# Substitutions in a nanobody directed at Gar1

The target is the H/ACA RNA-protein complex protein Gar1 from Sulfolobaceae.

Target sequence: MTRSRLIELGTYEKKTLKNKYLIKANKNDYVHLNPIGKIIIDEQGKRVAKVIDVIGNINEPYILAYPLTEDEPKTKLYLEITNRESKKRRNRR

Starting nanobody, numbered sequentially along the chain: QVKLQQSGGGLVQPGGSLRLSCAASESLFDVLAMGWYRQAPGNQRELVATIIDDGTTFYADSVKGRFTISRDNAKNTVYLQMNNLEPGDTAVYYCNLLDLESPINRGSYWGQGTQVTVSS

This is the structural model for those sequences.
Amino acid sequence: MTRSRLIELGTYEKKTLKNKYLIKANKNDYVHLNPIGKIIIDEQGKRVAKVIDVIGNINEPYILAYPLTEDEPKTKLYLEITNRESKKRRNRR
Amino acid sequence: QVKLQQSGGGLVQPGGSLRLSCAASESLFDVLAMGWYRQAPGNQRELVATIIDDGTTFYADSVKGRFTISRDNAKNTVYLQMNNLEPGDTAVYYCNLLDLESPINRGSYWGQGTQVTVSS
Repeated sequence: MTRSRLIELGTYEKKTLKNKYLIKANKNDYVHLNPIGKIIIDEQGKRVAKVIDVIGNINEPYILAYPLTEDEPKTKLYLEITNRESKKRRNRR
Repeated sequence: QVKLQQSGGGLVQPGGSLRLSCAASESLFDVLAMGWYRQAPGNQRELVATIIDDGTTFYADSVKGRFTISRDNAKNTVYLQMNNLEPGDTAVYYCNLLDLESPINRGSYWGQGTQVTVSS
């Protein structure tokens, strides 16, 4: 049903004082990916977090994320990109 | 609703120092992150420095070793100490505050901007 693409994001670093995840992300231009608000997936396909913001610097980016699980992520993490145009076309038919 | 009031900019010679201030209208207790961005004419706004709730700091490569972000929770104020200023640091500097309005929604608040000009 839902079509999506997974892009390798990085790994969990720590939990912040306000109980958010800090994720060390791969070196990417996250502005062009529009990551804020997108879902983070672990290697088992579980939705584990939602992007709040991208911080750090362009060569060492970090992601602040809202946890969607009680346990901290233990695997490599991926950003889920959902294709909204396919859903719109399907609804018209 | 958080309001941010900036101060401390100005004109300085290369090698000089400035300290930018950004005072918040509300307690910083619930703030997840605060930061400084800058924008030179014709460029995109770029992240300069960030401090998060546990005191961890992040800096753009171009300012590492010269700029220091800090905060004073008693004064609800974040600072940017800028040393060894260069002409390339000329920009409008904006402070930013990331607050959580609900468990999953972010609130992003910006100061009015402070001009920093570095020229001989």

All structures and binding effects described here are computed predictions, not measurements.

1. For F58V, in CDR2, the predicted outcome is a far looser binder than the starting design, which remains the current lead. The binder's F58 lies against target L22, I55, G56 and Y62, whereas the valine variant has no reliably modelled binding position. Valine is also hydrophobic, but is probably too short to cover this surface as an aromatic ring does.

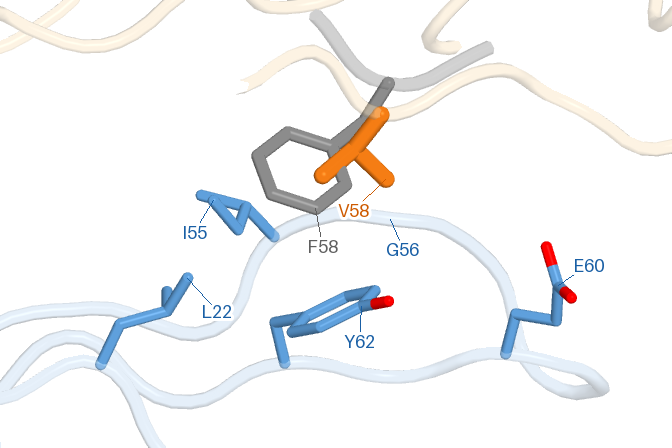
F58V is shown with target L22, I55, G56, E60 and Y62, with the old side chain in gray, the new one in orange and target residues in blue. In every panel, a dashed line is a polar contact in that particular model; some don't hold up in repeat predictions, and the text doesn't count them.

2. With L32F in CDR1 and F58R in CDR2, the binder is predicted to rank far below the current lead, and both are dropped. Binder L32 originally rests against target K20, I52 and L64, but the variant's placement is uncertain. A ring may crowd that site, and arginine may suit the largely nonpolar surroundings of position 58 poorly; the effects cannot be separated.

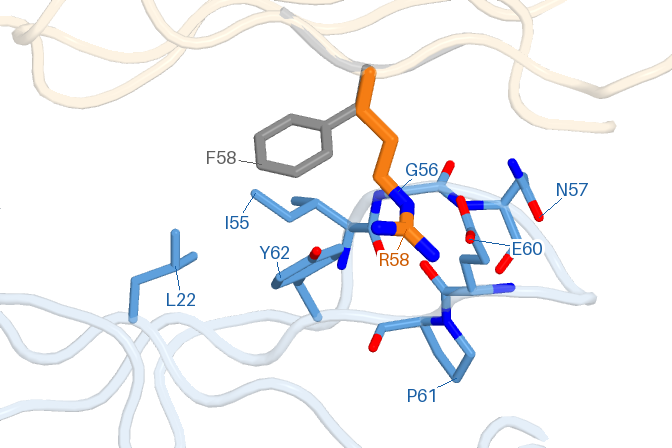
F58R is overlaid on the earlier design's pose, near target L22, I55, G56, E60 and Y62.

3. Once D54A is made in CDR2, the binder is expected to grip the target far more loosely than the current lead does, so aspartate stays. Binder D54 forms a salt bridge with target K14 and leans on target L17. Alanine cannot pair with lysine, which plausibly explains why no dependable complex emerges.

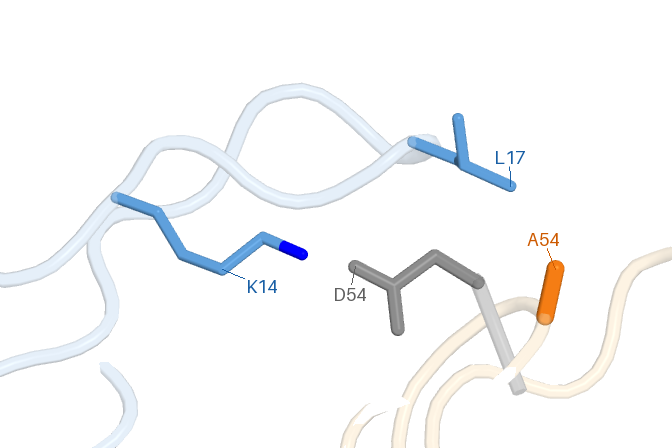
D54A is shown beside target K14 and L17.

4. The CDR3 pair L98Q and P103M gives a looser predicted binder than the current lead and is not kept. In the lead, binder L98 contacts target I52 and D53, and binder P103 meets target Y66. The variant cannot be placed with confidence, so added polarity at 98 and the loss of proline's rigidity at 103 both remain possible causes.

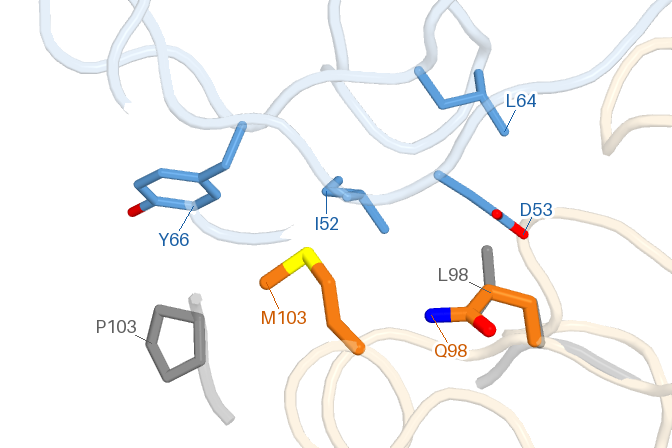
L98Q and P103M are overlaid on the earlier design's pose, with target I52, D53, L64 and Y66.

5. With T50P in CDR2, the modelled binder ranks far below the current lead, and threonine is retained. Binder T50 sits against target I55, while the variant finds no convincing fit. Proline lacks a backbone amide hydrogen and restricts the chain, so it may distort the start of CDR2.

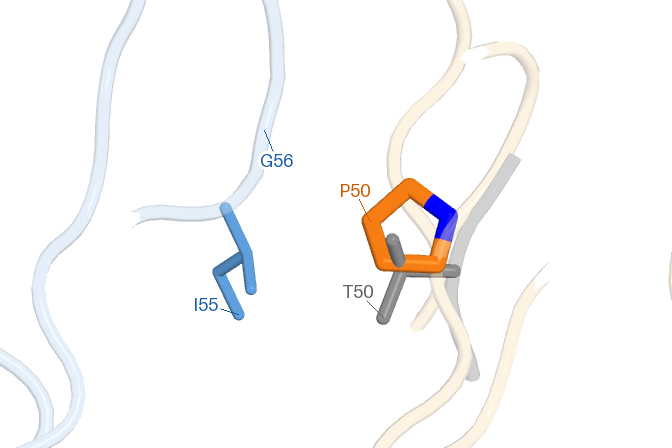
T50P is overlaid on the earlier design's pose, next to target I55 and G56.

6. Once I104N is made in CDR3, the binder is expected to hold the target about as tightly as the current lead, which stays in place. Binder I104 only grazes target K50 and Y66, and asparagine makes no lasting contact. Binder P103 also leaves target Y66, and binder R106 stops resting against target I52. The unchanged standing suggests that these contacts contribute little here.

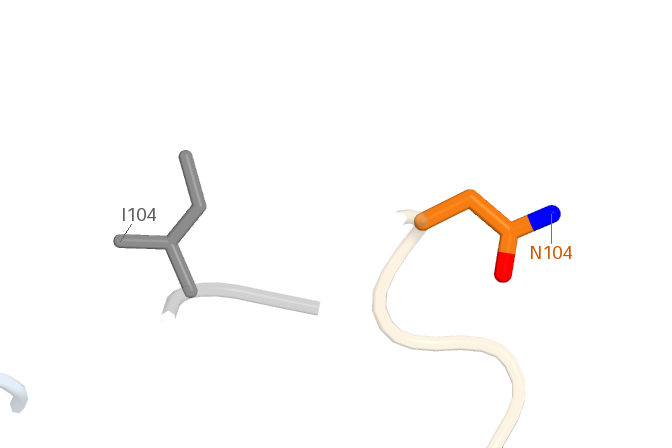
I104N is shown with the old binder laid onto the new pose and no target residue near enough to draw.

7. For L32F in CDR1 with L98F in CDR3, the prediction is a far looser binder than the current lead, and neither is adopted. Both leucines touch target I52 in the lead, whereas the variant has no trustworthy placement. Larger, rigid rings may crowd this strand surface, although either substitution could account for the loss.

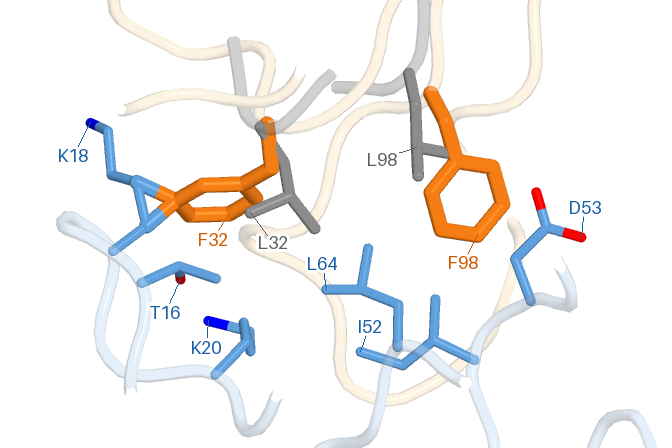
L32F and L98F are shown among target T16, K18, K20, I52, D53 and L64.

8. With I52V in CDR2 and L98F in CDR3, the binder is predicted to fall far below the current lead, and the pair is discarded. The binder's own I52 only brushes target T16, I55 and L64, and the variant's contacts are unresolved. L98F is common to this step and the previous one, which casts suspicion on it without isolating it.

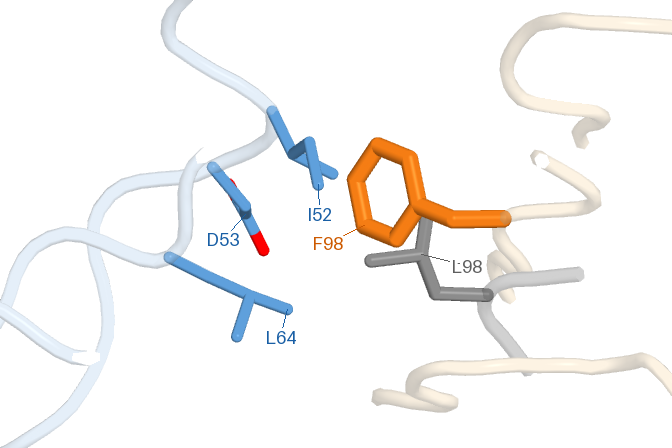
L98F is shown with target I52, D53 and L64.

9. Once I104K and R106F are made in CDR3, the binder is expected to grip more tightly than the current lead, and it becomes the new lead. Binder R106 had contacted target I36 and I52 and hydrogen-bonded to the latter's backbone; F106 simply lies against target I52. Lysine at 104 skims target Y66, as isoleucine did, but no longer target K50. Binder L98 loses target D53, and binder P103 loses target Y66. An aromatic ring may suit the nonpolar isoleucine, but the contacts do not readily explain the gain, and neither substitution can be credited alone.

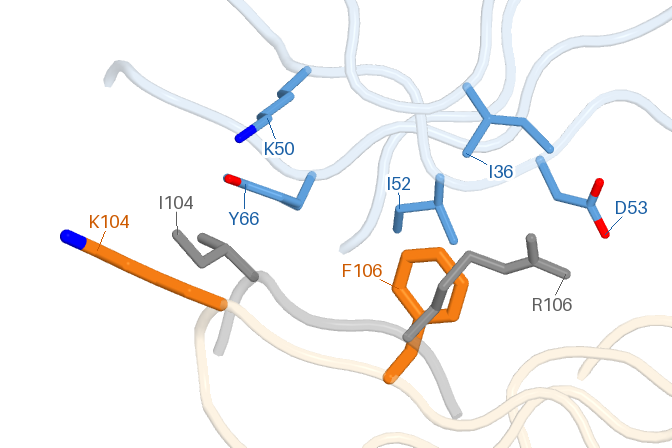
I104K and R106F are shown with target I36, K50, I52, D53 and Y66.

10. T56S, in CDR2, yields a looser predicted binder than the current lead and is not adopted at this step. Serine keeps the hydroxyl group and the hydrogen bond to target K14, giving up only a methyl group. Elsewhere, binder L98 trades its contact with target I52 for one with target D53. These small changes offer no clear explanation.

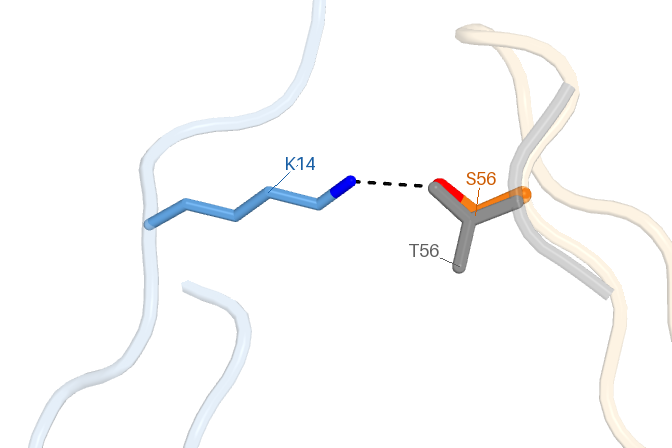
T56S is shown beside target K14.

11. With F29Y in CDR1 and D53T in CDR2, the computed ranking is far below the current lead, and both are dropped. Binder F29 makes a backbone hydrogen bond to target K18, which tyrosine could in principle preserve. Binder D53 nestles against target T16, L17 and K18, hydrogen-bonding to T16 and to the backbone of the other two. The variant has no reliable pose. Threonine probably cannot reproduce the carboxylate's network, though F29Y may also contribute.

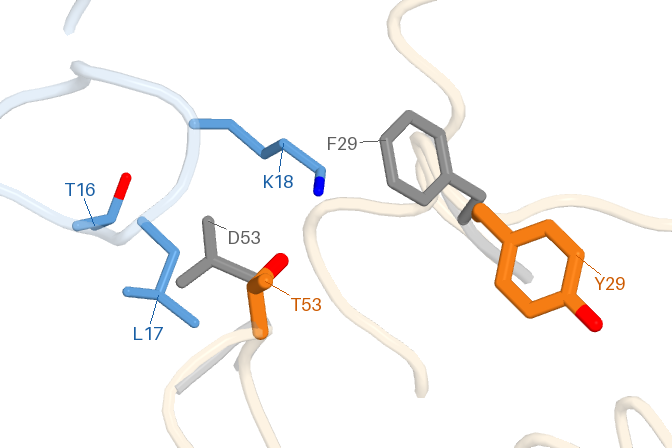
F29Y and D53T are overlaid on the earlier design's pose, with target T16, L17 and K18.

12. Once L32Y in CDR1 and T56L in CDR2 are made, the modelled grip is far looser than that of the current lead, so neither is kept. In the lead, binder L32 fits among target T16, K20, I52 and L64, and binder T56 hydrogen-bonds to target K14. The variant's binding position is undetermined. Tyrosine may be too bulky at 32, as suspected for phenylalanine, and leucine at 56 has no hydroxyl to offer the lysine.

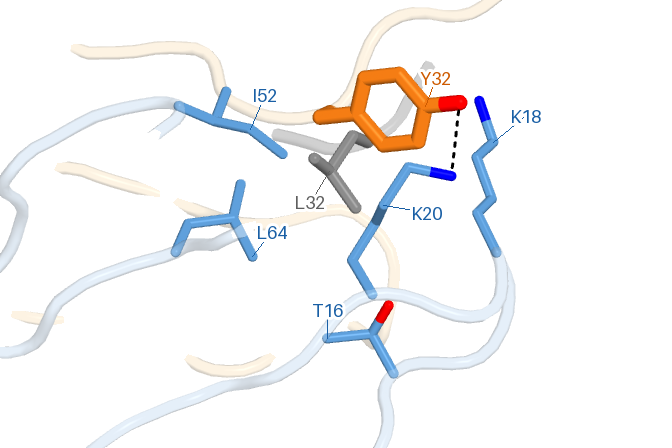
L32Y is shown among target T16, K18, K20, I52 and L64.

13. For D99R, in CDR3, the predicted outcome is a tighter binder than the current lead, and the substitution is carried forward. Neither aspartate nor arginine touches the target consistently, so direct contacts do not explain the result. Reversing the charge might alter the loop's conformation or its longer-range electrostatics, but this is conjecture.

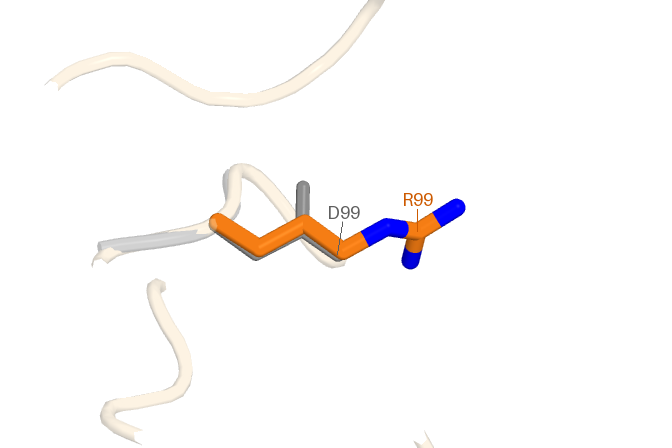
D99R is shown with no target residue near enough to draw.

14. With L98Q alone, in CDR3, the binder is predicted to rank far below the current lead, and leucine stays. Glutamine keeps the contact with target I52 and adds a hydrogen bond to target D53, but the binder moves. Binder K104 gains a backbone hydrogen bond to target K50 and a contact with target L68. Meanwhile, binder L32 leaves target L64, and binder D53 loses its packing against target T16 and its bond to the target L17 backbone. The new interactions apparently fail to repay the disturbance to CDR1 and CDR2.

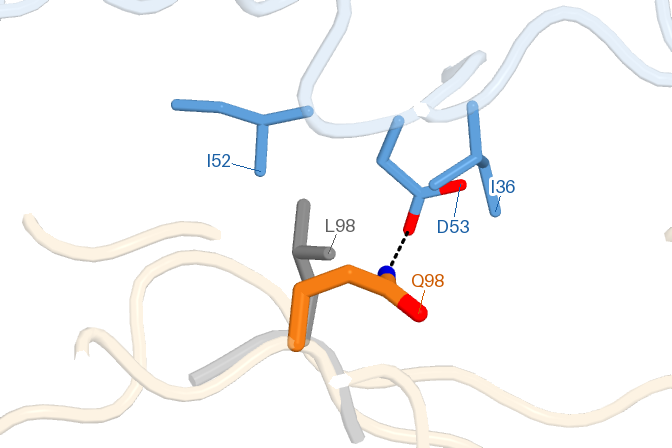
L98Q is shown with the old binder laid onto the new pose, near target I36, I52 and D53.

15. Once A33K in CDR1 and T56S in CDR2 are made, the binder is expected to grip more tightly than the current lead, and both are carried forward. Binder A33 scarcely reaches target L64, whereas lysine lies along it and forms a salt bridge with target D53. Binder S56 preserves the hydrogen bond to target K14. Because T56S alone was unfavorable on an earlier lead, the lysine is the likelier source of the gain, although it is not tested separately. Its hydrocarbon stem and charged tip suit a nonpolar residue beside an acid.

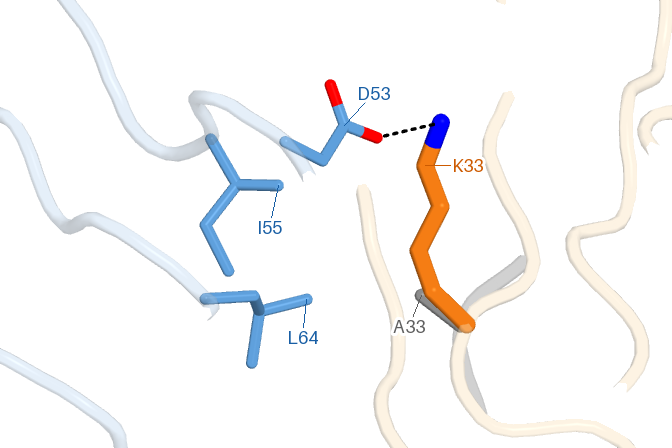
A33K is shown with target D53, I55 and L64.

16. F29D, in CDR1, gives a looser predicted binder than the current lead and is set aside. The backbone hydrogen bond to target K18 survives, but binder L32 loses target T16 and I52, and binder K33 shifts from target L64 to I55. The phenylalanine may therefore help indirectly, by holding CDR1 in a shape that presents its neighbors well.

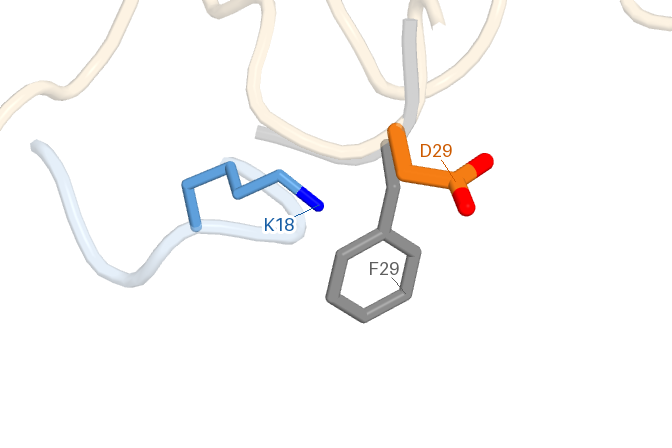
F29D is shown beside target K18.

17. With D53N in CDR2, the modelled binder ranks far below the current lead, and aspartate is retained. Binder D53 is closely engaged with target T16, L17 and K18, while the variant cannot be positioned reliably. Asparagine is nearly the same size, but is neutral and replaces an acceptor oxygen with a donor group. The site thus appears to need a carboxylate, probably to accept hydrogen bonds from the target's hydroxyl and backbone amides.

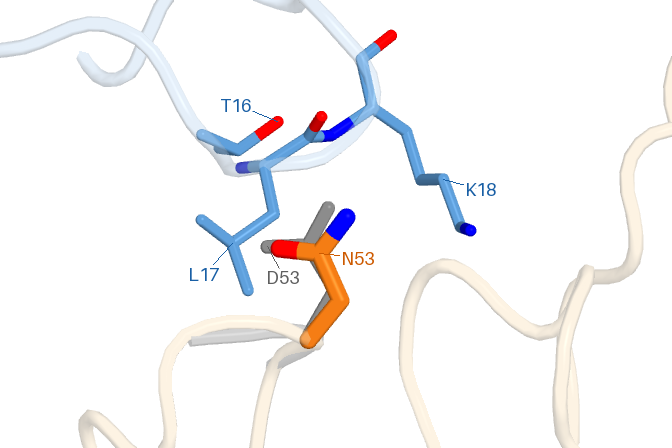
D53N is overlaid on the earlier design's pose, with target T16, L17 and K18.

The best design overall is the lead from step 15, carrying A33K, T56S, D99R, I104K and R106F. It is predicted to rank far above the starting nanobody, and its interface is modelled with moderate confidence.

Final sequence: QVKLQQSGGGLVQPGGSLRLSCAASESLFDVLKMGWYRQAPGNQRELVATIIDDGSTFYADSVKGRFTISRDNAKNTVYLQMNNLEPGDTAVYYCNLLRLESPKNFGSYWGQGTQVTVSS

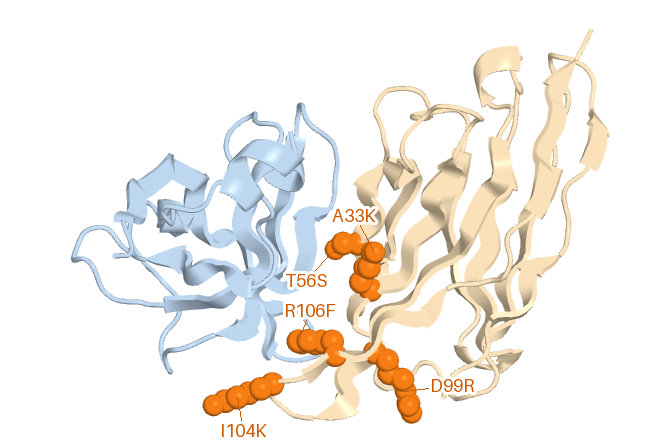
The final complex is shown with the target in pale blue, the binder in pale orange and side chains that differ from the start as orange spheres.

Against Gar1, the predictions favor a binder anchored through CDR2: aspartate at 53 for target T16 to K18, aspartate at 54 for target K14, and phenylalanine at 58 over target I55, G56 and Y62. A hydroxyl at binder position 56 also bonds to target K14, with threonine preferred to serine in the direct comparison. Binder L47, Y59, D61 and K64 extend the interface along target I55 to E60, but their preferences are untested.

Around target I52, D53 and L64, the predictions favor leucines at binder positions 32 and 98 and, probably, lysine at 33. They also favor binder K104 and F106 as a pair, which in the final model meet target Y66 and target K20 and I52, respectively. Arginine at 99 and phenylalanine at 29 appear to help indirectly.

The predictions argue against neutralizing either CDR2 aspartate, shrinking binder F58, or placing proline at 50, aspartate at 29 or glutamine at 98. Aromatic rings at 32 and 98 also look unfavorable, although that evidence comes only from paired substitutions.